# Side-chain replacements in a nanobody against ComFB

The target is the competence protein ComFB from the Terrabacteria group.

Target sequence: MSGIKLINVTEEIVKGLVSFLLHGVEYQTFCHCEQCEMDVNAIVLNVLPARYVTSDETRDAVFKQMSTPEYLEEINKQIIRALHIVKQYPKHL

Starting nanobody, numbered sequentially along the chain: QLQLVESGGGLVQAGGSMRLSCAASRNTSFFDMGWHRQAPGKQRELVAKIFFGLTMYADSVKGRFTISRDNTKNTVYLQMNSLKVEDTAVYYCAATGTSTGKEYWGQGTQVTVSS

Folding the sequences together gives this model.
Amino acid sequence: MSGIKLINVTEEIVKGLVSFLLHGVEYQTFCHCEQCEMDVNAIVLNVLPARYVTSDETRDAVFKQMSTPEYLEEINKQIIRALHIVKQYPKHL
Amino acid sequence: QLQLVESGGGLVQAGGSMRLSCAASRNTSFFDMGWHRQAPGKQRELVAKIFFGLTMYADSVKGRFTISRDNTKNTVYLQMNSLKVEDTAVYYCAATGTSTGKEYWGQGTQVTVSS
């Protein structure tokens, strides 16, 4: 049984930020179904560089490296753009 | 398990400042970290939360309170400025796993603002 995991740190950050924003007051009227949340994640992740790691030590180090005001601003802009796209073109079916 | 311990509370005069700290027992990078408060006879309310540098604040504290975190110390801070008597409450640190939704709470620290 393999204990080695391939982890995309960008994916973990984006999923966390999307969940954080959707459970805030500004997006209470946005659809919270699994499909809409996953569509937002997909749109954002397709325009951001992936950052793969294979250890918890590297995962934490990379998370710290990516925790800059400039990168947060870029991610936040992409999430807001993705939320508006999904709001206009939902894929409920 | 994740354990959270608050510190920094106490008595302060209105208009004053106070800094609360929340020490976590392990890395909280992938947790939505926040501060809540409960005044006597009132329901617990969100004060501020932070994840990956994105912050949210209750309207009643915007411009006066600042949440921040130091991931090297597994610690989250609440800087409270321009304190008012109505800020008197027990302040709780909370962590929510962003993928699991599981919540962890500290035991709280009392903040008393005197006129």
């Amino acid at each position: 049984m393999s204990g080695i995991k391939l982890i995309n740190v960008t994916e973990e950050i984006v999923k966390g930020l999307v969940s954080f924003l959707l459970h805030g007051v500004e997006y209470q009227t946005f659809c919270h179904c699994e499909q809409c949340e996953m569509d937002v994640n997909a749109i954002v992740l397709n325009v951001l560089p992936a950052r793969y790691v294979t250890s918890d030590e590297t995962r934490d180090a990379v998370f710290k490296q990516m925790s800059t005001p400039e990168y947060l601003e870029e991610i936040n802009k992409q999430i807001i753009r993705a939320l508006h796209i999904v709001k206009q073109y939902p894929k409920h079916l | 398990q994740l354990q959270l311990v608050e510190s920094g509370g106490g008595l302060v005069q209105a208009g004053g400042s106070m800094r609360l700290s929340c020490a976590a027992s392990r890395n909280t990078s992938f947790f939505d970290m926040g501060w809540h408060r409960q005044a006597p006879g009132k329901q617990r309310e969100l004060v501020a939360k932070i994840f990956f540098g994105l912050t949210m604040y209750a309207d009643s504290v915007k411009g006066r309170f600042t949440i921040s975190r130091d991931n090297t110390k597994n610690t989250v801070y609440l800087q409270m400025n321009s304190l008012k008597v109505e800020d008197t409450a027990v302040y709780y640190c909370a962590a929510t796993g962003t993928s699991t939704g599981k919540e962890y709470w500290g035991q709280g620290t009392q903040v008393t603002v005197s006129s």

All structures and binding outcomes described here are computed predictions, not measurements.

## F52->I

Binder F52, in CDR2, lies against target I13, L17, F63, M66, S67, Y71 and L72. Under F52->I, the predicted affinity stays about the same. Isoleucine keeps only F63 and L72, while binder F30 reaches target D60 and binder K49 hydrogen-bonds to the target F20 backbone. These gains may offset the lost ring. The starting design is retained.

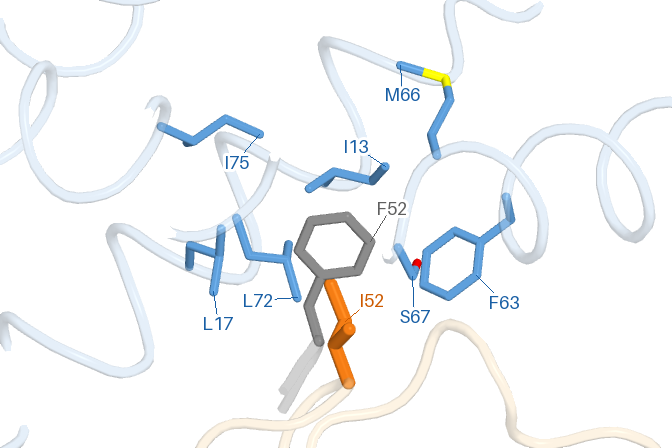
F52->I, with the old side chain in gray, the new one in orange and target residues, including L17, F63 and L72, in blue. Throughout, dashed lines are the polar contacts of just the one model drawn; some don't hold up in repeat predictions, and the text doesn't count them.

## F30->Y, G53->F and M56->S

In CDR1, binder F30 contacts target E12, R59 and F63. In CDR2, G53 grazes target L72, and M56 rests on target F20, L21 and G24. The predicted outcome is a loss of affinity. The variant has no reliable modelled pose, so contacts cannot explain the loss.

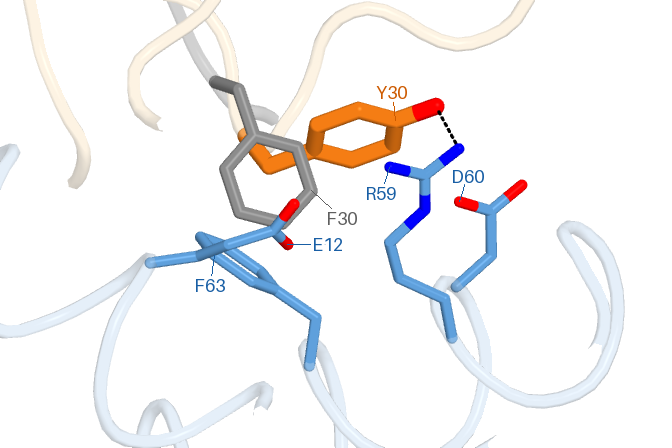
F30->Y beside target E12, R59, D60 and F63.

## T98->A

Binder T98, in CDR3, sits against target G16. T98->A is predicted to improve binding. Alanine only brushes target E12, K15 and G16, but binder K49 gains hydrogen bonds to the backbone of target F20 and H23. Removing a branched side chain may let the nanobody settle better against the helix. This variant becomes the best design so far.

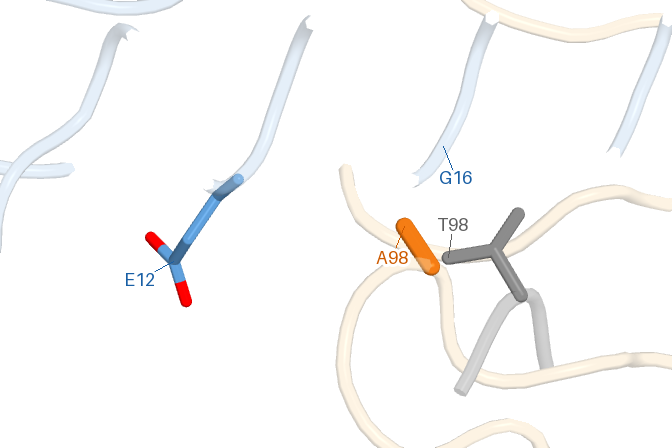
T98->A beside target E12 and G16.

## F51->I

Binder F51, in CDR2, covers target G16, L17, F20 and F63. Under F51->I, the predicted affinity falls sharply, and no dependable pose emerges. Glycine leaves an open patch on the target helix, which a flat ring probably fills better than a branched chain does.

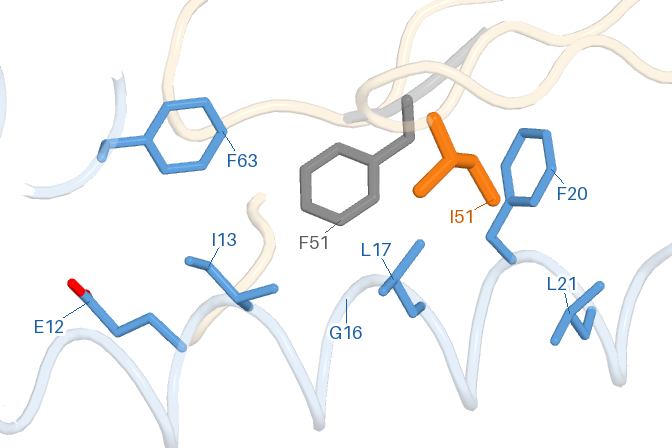
F51->I laid onto the earlier design's pose, near target G16, L17, F20 and F63.

## F52->K

In the best design so far, F52 contacts target I13, L17, F63, M66, S67 and Y71. For lysine here, the predicted outcome is a large loss of affinity. Its placement is uncertain, but the cost of burying a charge in this mostly nonpolar patch is a likely cause.

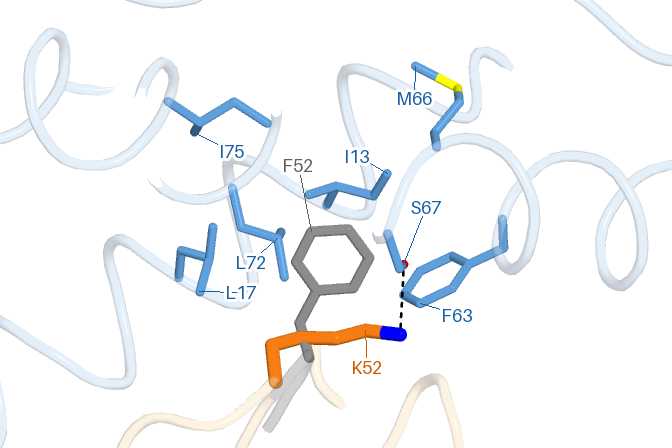
F52->K among target I13, L17, F63, M66 and L72.

## F52->L, Y57->V and A98->Y

Binder F52 occupies the patch around target F63, Y57 in CDR2 has no lasting target contact, and A98 lightly meets target E12, K15 and G16. Together, the replacements are predicted to weaken binding. The pose is unresolved. Tyrosine may crowd the helix at position 98, although its effect is not isolated.

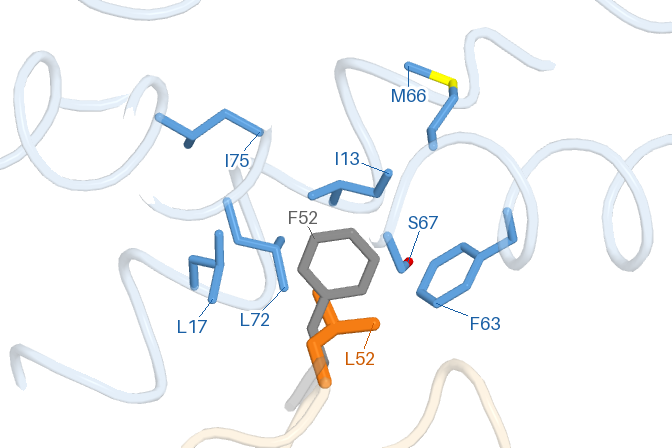
F52->L among target I13, L17, F63, M66 and L72.

## N27->T, F51->Y and F52->W

Binder N27, in CDR1, grazes target D60, while F51 and F52 share target L17 and F63. Under these replacements, the predicted affinity moves downward. No clear binding geometry results. Two enlarged neighboring rings may fit poorly, but the loss cannot be assigned to any one replacement.

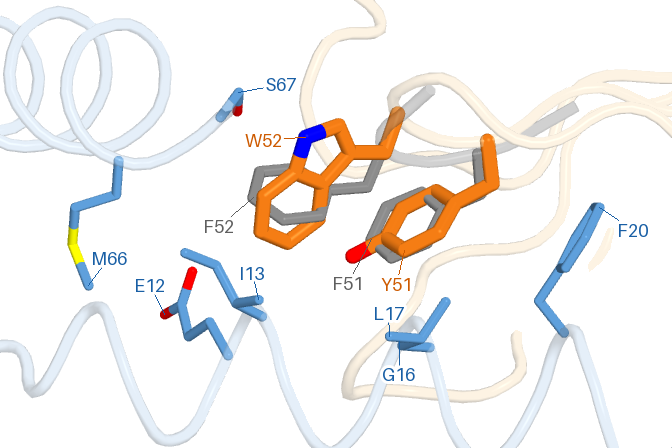
F51->Y and F52->W near target I13, G16, L17, F20 and M66.

## F30->Y, K49->N and I50->F

Binder F30 contacts target E12, R59 and F63. In CDR2, K49 lies against target F20 and hydrogen-bonds to the backbone of F20 and H23, while binder I50 only skims F20. The predicted outcome is a large loss of affinity, with no trustworthy pose. Asparagine may be too short for lysine's hydrogen bonds, and a ring at position 50 could disturb CDR2.

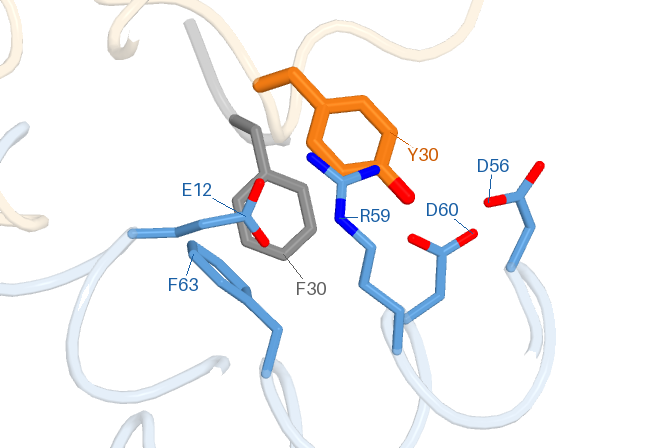
F30->Y laid onto the earlier design's pose, near target E12, R59, D60 and F63.

## D32->Y, F51->W and L54->Y

Binder D32 in CDR1 and F51 and L54 in CDR2 all touch target F20, and L54 also reaches target L17, L21 and L72. The combination is predicted to weaken binding. The complex cannot be modelled with confidence, though three larger side chains plausibly overcrowd the space around F20.

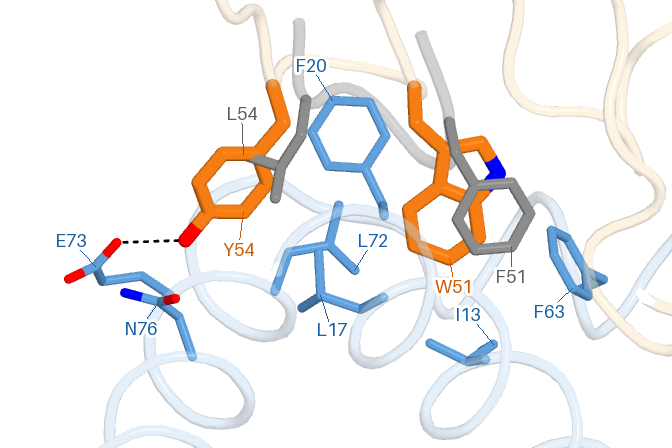
F51->W and L54->Y near target L17, F20, F63 and L72.

## F52->R

Binder F52 lies in the patch that includes target I13, L17, F63 and M66. Under F52->R, the predicted affinity drops steeply, and the pose is uncertain. As with lysine, the likely problem is a charge among nonpolar groups, since isoleucine shows that the ring itself can be spared.

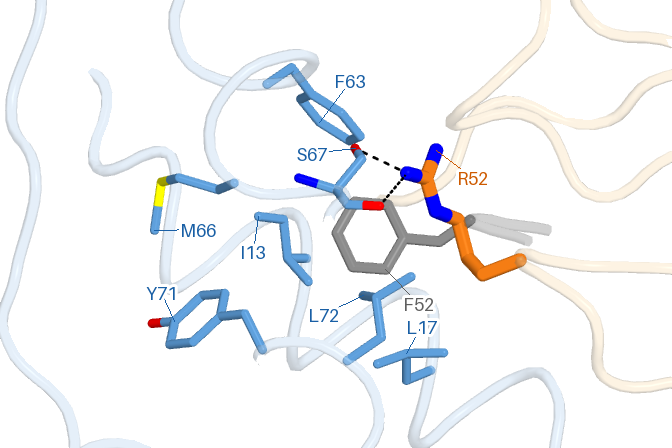
F52->R among target I13, L17, F63, M66 and Y71.

## F51->A

The binder's F51 ring spans target G16, L17, F20 and F63. For alanine here, the predicted outcome is a large loss of affinity. No reliable pose is obtained. A methyl group probably leaves a hole at the center of the interface.

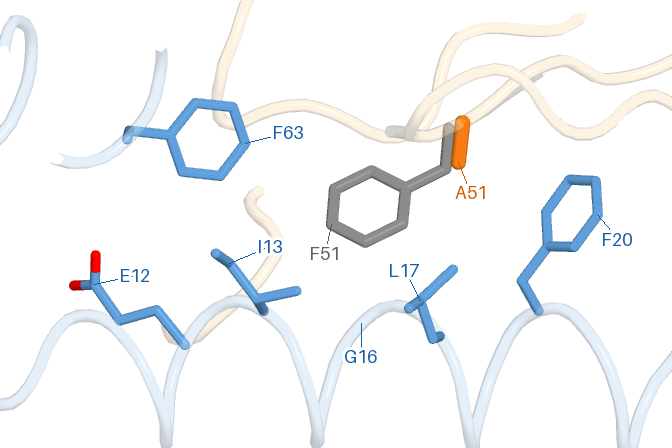
F51->A beside target G16, L17, F20 and F63.

## D32->I, F52->I and S99->L

Binder D32 touches target F20, F52 fills the patch around target F63, and S99 in CDR3 makes only glancing contact with target E12 and K15. These replacements are predicted to improve binding greatly.

Binder I32 covers target G16 and F20, and I52 meets target F63, S67 and L72. Binder L99 lies along target E11 and E12, and its backbone hydrogen-bonds to target K15. Binder L54 loses contact with target L17 and L72. Because F52->I alone is about neutral in the starting design, the gain probably comes from better nonpolar packing at position 32, 99 or both. All three replacements are carried forward.

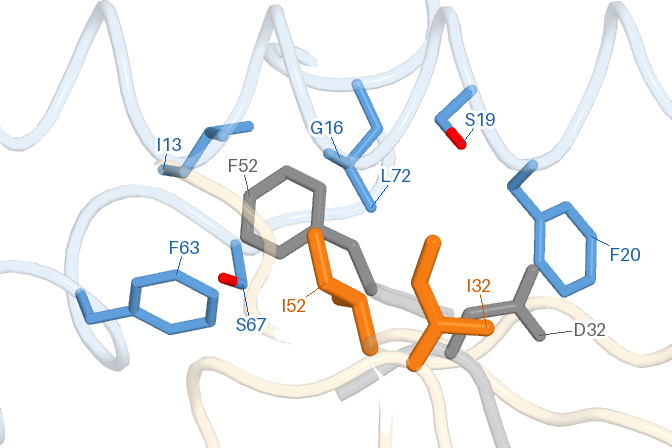
D32->I and F52->I near target G16, F20, F63, S67 and L72.

## F30->Q, K49->W and L54->W

Binder F30 now contacts target E12, R59, D60 and F63. Binder K49 and L54 both touch target F20, with K49 also bonding to the target backbone. Under these replacements, the predicted affinity moves far downward, leaving no dependable pose. Losing the ring at position 30, losing lysine's hydrogen bonds and crowding F20 could each contribute.

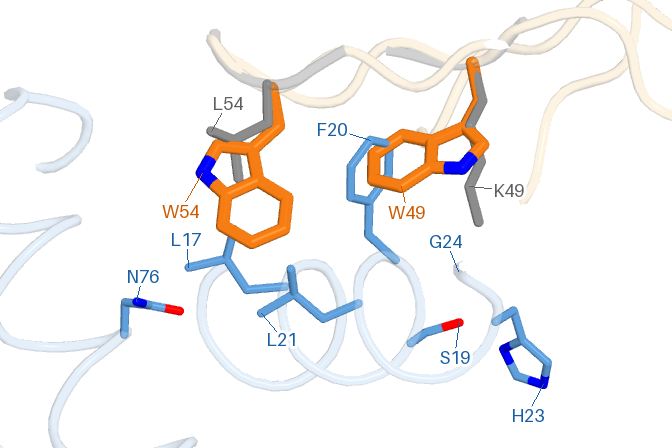
K49->W and L54->W laid onto the earlier design's pose, near target L17, F20, L21 and H23.

## L99->K

Binder L99 rests on target E11 and E12, with a hydrogen bond from its backbone to target K15. The predicted outcome for lysine is a loss of affinity. It touches E12 and K15 but loses E11 and the hydrogen bond, and forms no salt bridge. Packing against the glutamates' carbon chains seems to matter more than matching their charge, and target K15 may repel the new lysine.

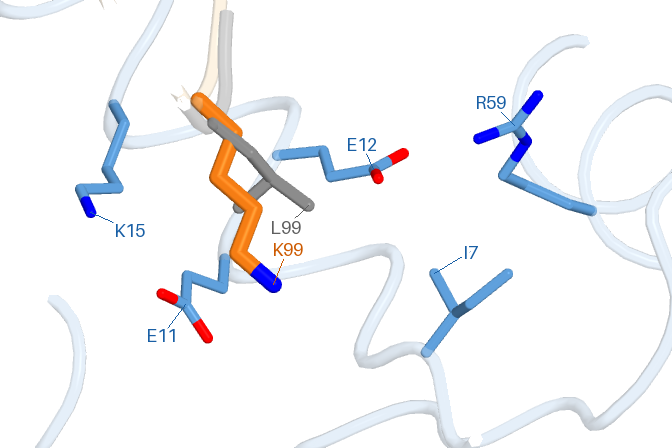
L99->K beside target I7, E11, E12 and K15.

## F30->Y, A98->S and L99->S

Binder F30, A98 and L99 all contact target E12, and L99 also engages target E11 and K15. The three replacements are predicted to weaken binding. Y30 leaves E12 and hydrogen-bonds to target D60, S98 bonds to the backbone of target E12 and G16, and S99 keeps only E12. The added hydrogen bonds apparently fail to make up for the lost contacts.

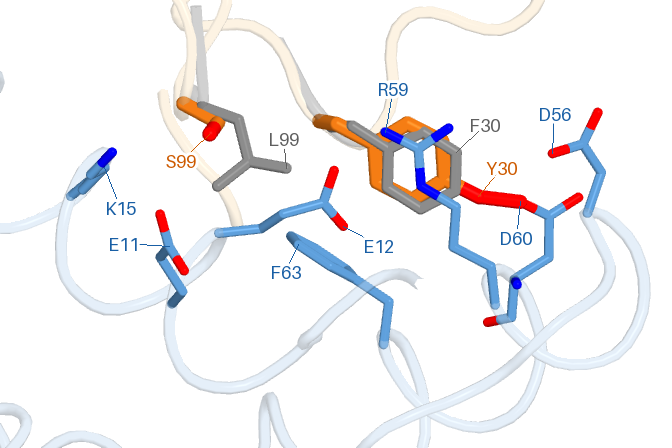
F30->Y and L99->S near target E11, E12, K15, D60 and F63.

## F51->V, L54->T and L99->D

Binder F51 and L54 meet at target F20, while L99 lies against target E11 and E12. Under these replacements, the predicted affinity falls sharply. The binding geometry is unresolved. Removing the F51 ring is a likely cause, and aspartate beside two glutamates may add repulsion.

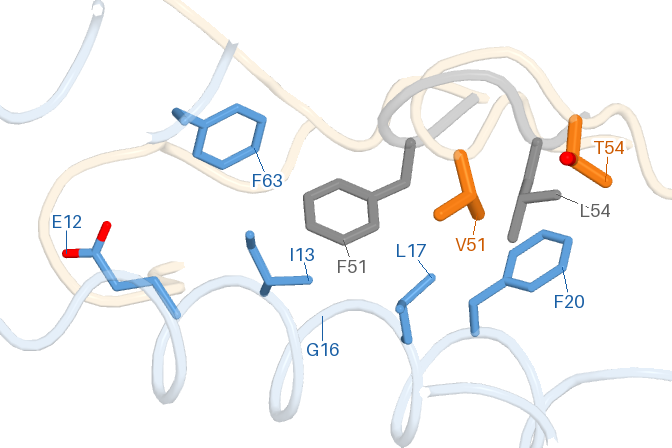
F51->V and L54->T near target G16, L17, F20 and F63.

## N27->K, S29->F and I52->Y

In CDR1, binder N27 hydrogen-bonds to target D60 and S29 touches target F63. Binder I52 contacts target F63, S67 and L72. The predicted outcome is a loss of affinity.

K27 touches D60 without the hydrogen bond, and F29 adds target K64. Y52 adds target I13, L17 and M66 and bonds to the M66 backbone, while binder L54 gains target L17 and L21. This broader contact does not explain the loss, though the missing bond to D60 may contribute.

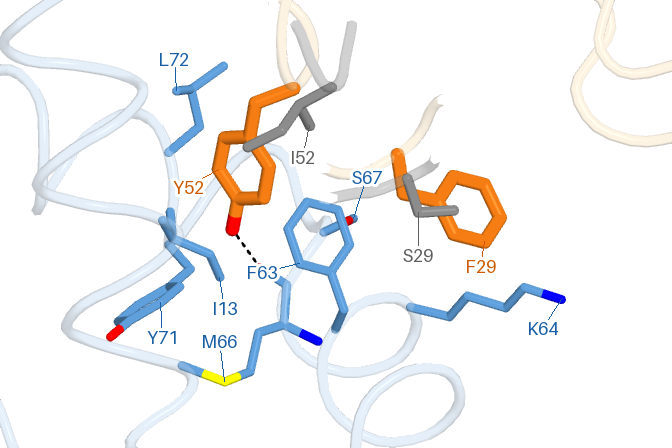
S29->F and I52->Y near target I13, F63, K64, M66 and L72.

## F30->I, F51->G and L99->I

Binder F30 and F51 both touch target F63, F51 also covers target G16, L17 and F20, and L99 lies along target E11 and E12. The combination is predicted to weaken binding greatly. No credible pose remains. Deleting the F51 side chain may be enough to account for this, given the result with alanine.

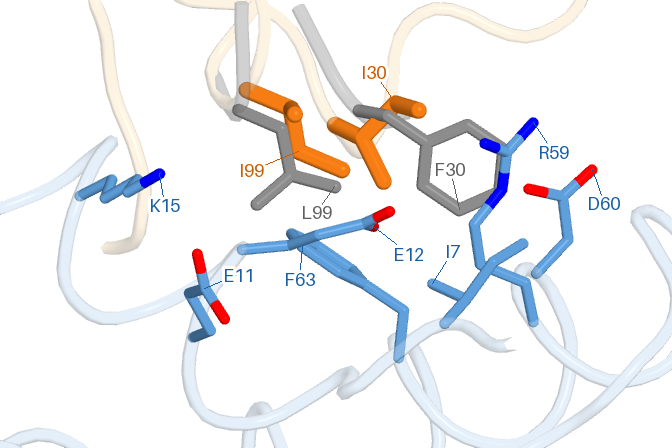
F30->I and L99->I near target E11, E12, K15, R59 and F63.

## S29->T, F30->Y and I52->V

Binder S29, F30 and I52 surround target F63. F30 also contacts target E12, R59 and D60, and I52 reaches target S67 and L72. Under these replacements, the predicted affinity moves upward.

T29 and V52 keep their predecessors' contacts, while Y30 retains E12, R59 and F63 and hydrogen-bonds to the D60 backbone. That bond may help, but the other combinations containing F30->Y fare worse, so only the set can be credited. All three replacements are kept.

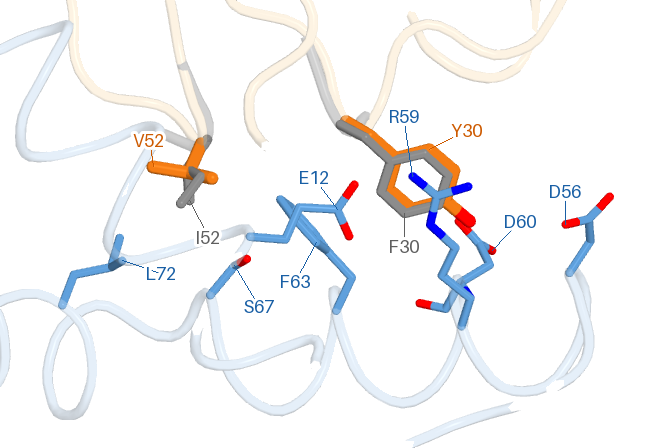
F30->Y and I52->V near target E12, R59, D60, F63, S67 and L72.

## The combined replacements

The best design overall carries S29->T, F30->Y, D32->I, F52->V, T98->A and S99->L. It is predicted to bind far better than the start, and its interface is modelled with confidence.

Final sequence: QLQLVESGGGLVQAGGSMRLSCAASRNTTYFIMGWHRQAPGKQRELVAKIFVGLTMYADSVKGRFTISRDNTKNTVYLQMNSLKVEDTAVYYCAATGALTGKEYWGQGTQVTVSS

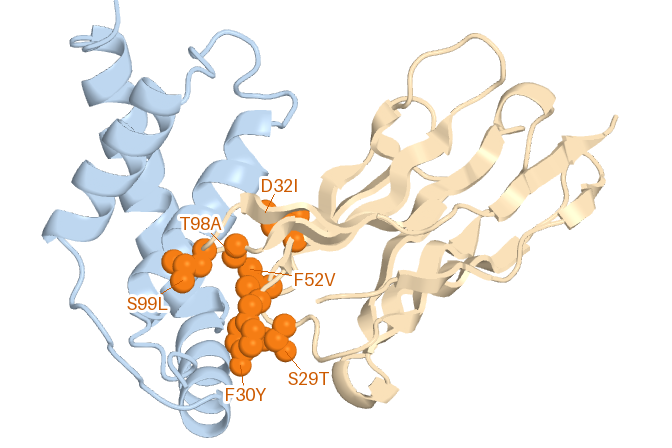
The whole final complex, with the target in pale blue, the binder in pale orange and side chains that differ from the start as orange spheres.

The predictions favor a largely nonpolar binder surface over target G16, L17, F20 and F63. Phenylalanine at binder position 51 is central, and every variant that replaces it fares worse. Position 52 suits a compact hydrophobic residue, valine or isoleucine, against target F63, S67 and L72. The favored design also has isoleucine at 32 over target G16 and F20, a small alanine at 98, and leucine at 99 along target I7, E11 and E12.

Around this core, binder T29 and Y30 contact target F63, and binder L54 and M56 contact target F20. Binder N27 and Y30 hydrogen-bond to target D60, and binder K49 to the target F20 backbone, although no variant tests these surrounding positions singly. The predictions disfavor positive charge at 52, charged or small polar residues at 99, and several bulky replacements at once around target F20.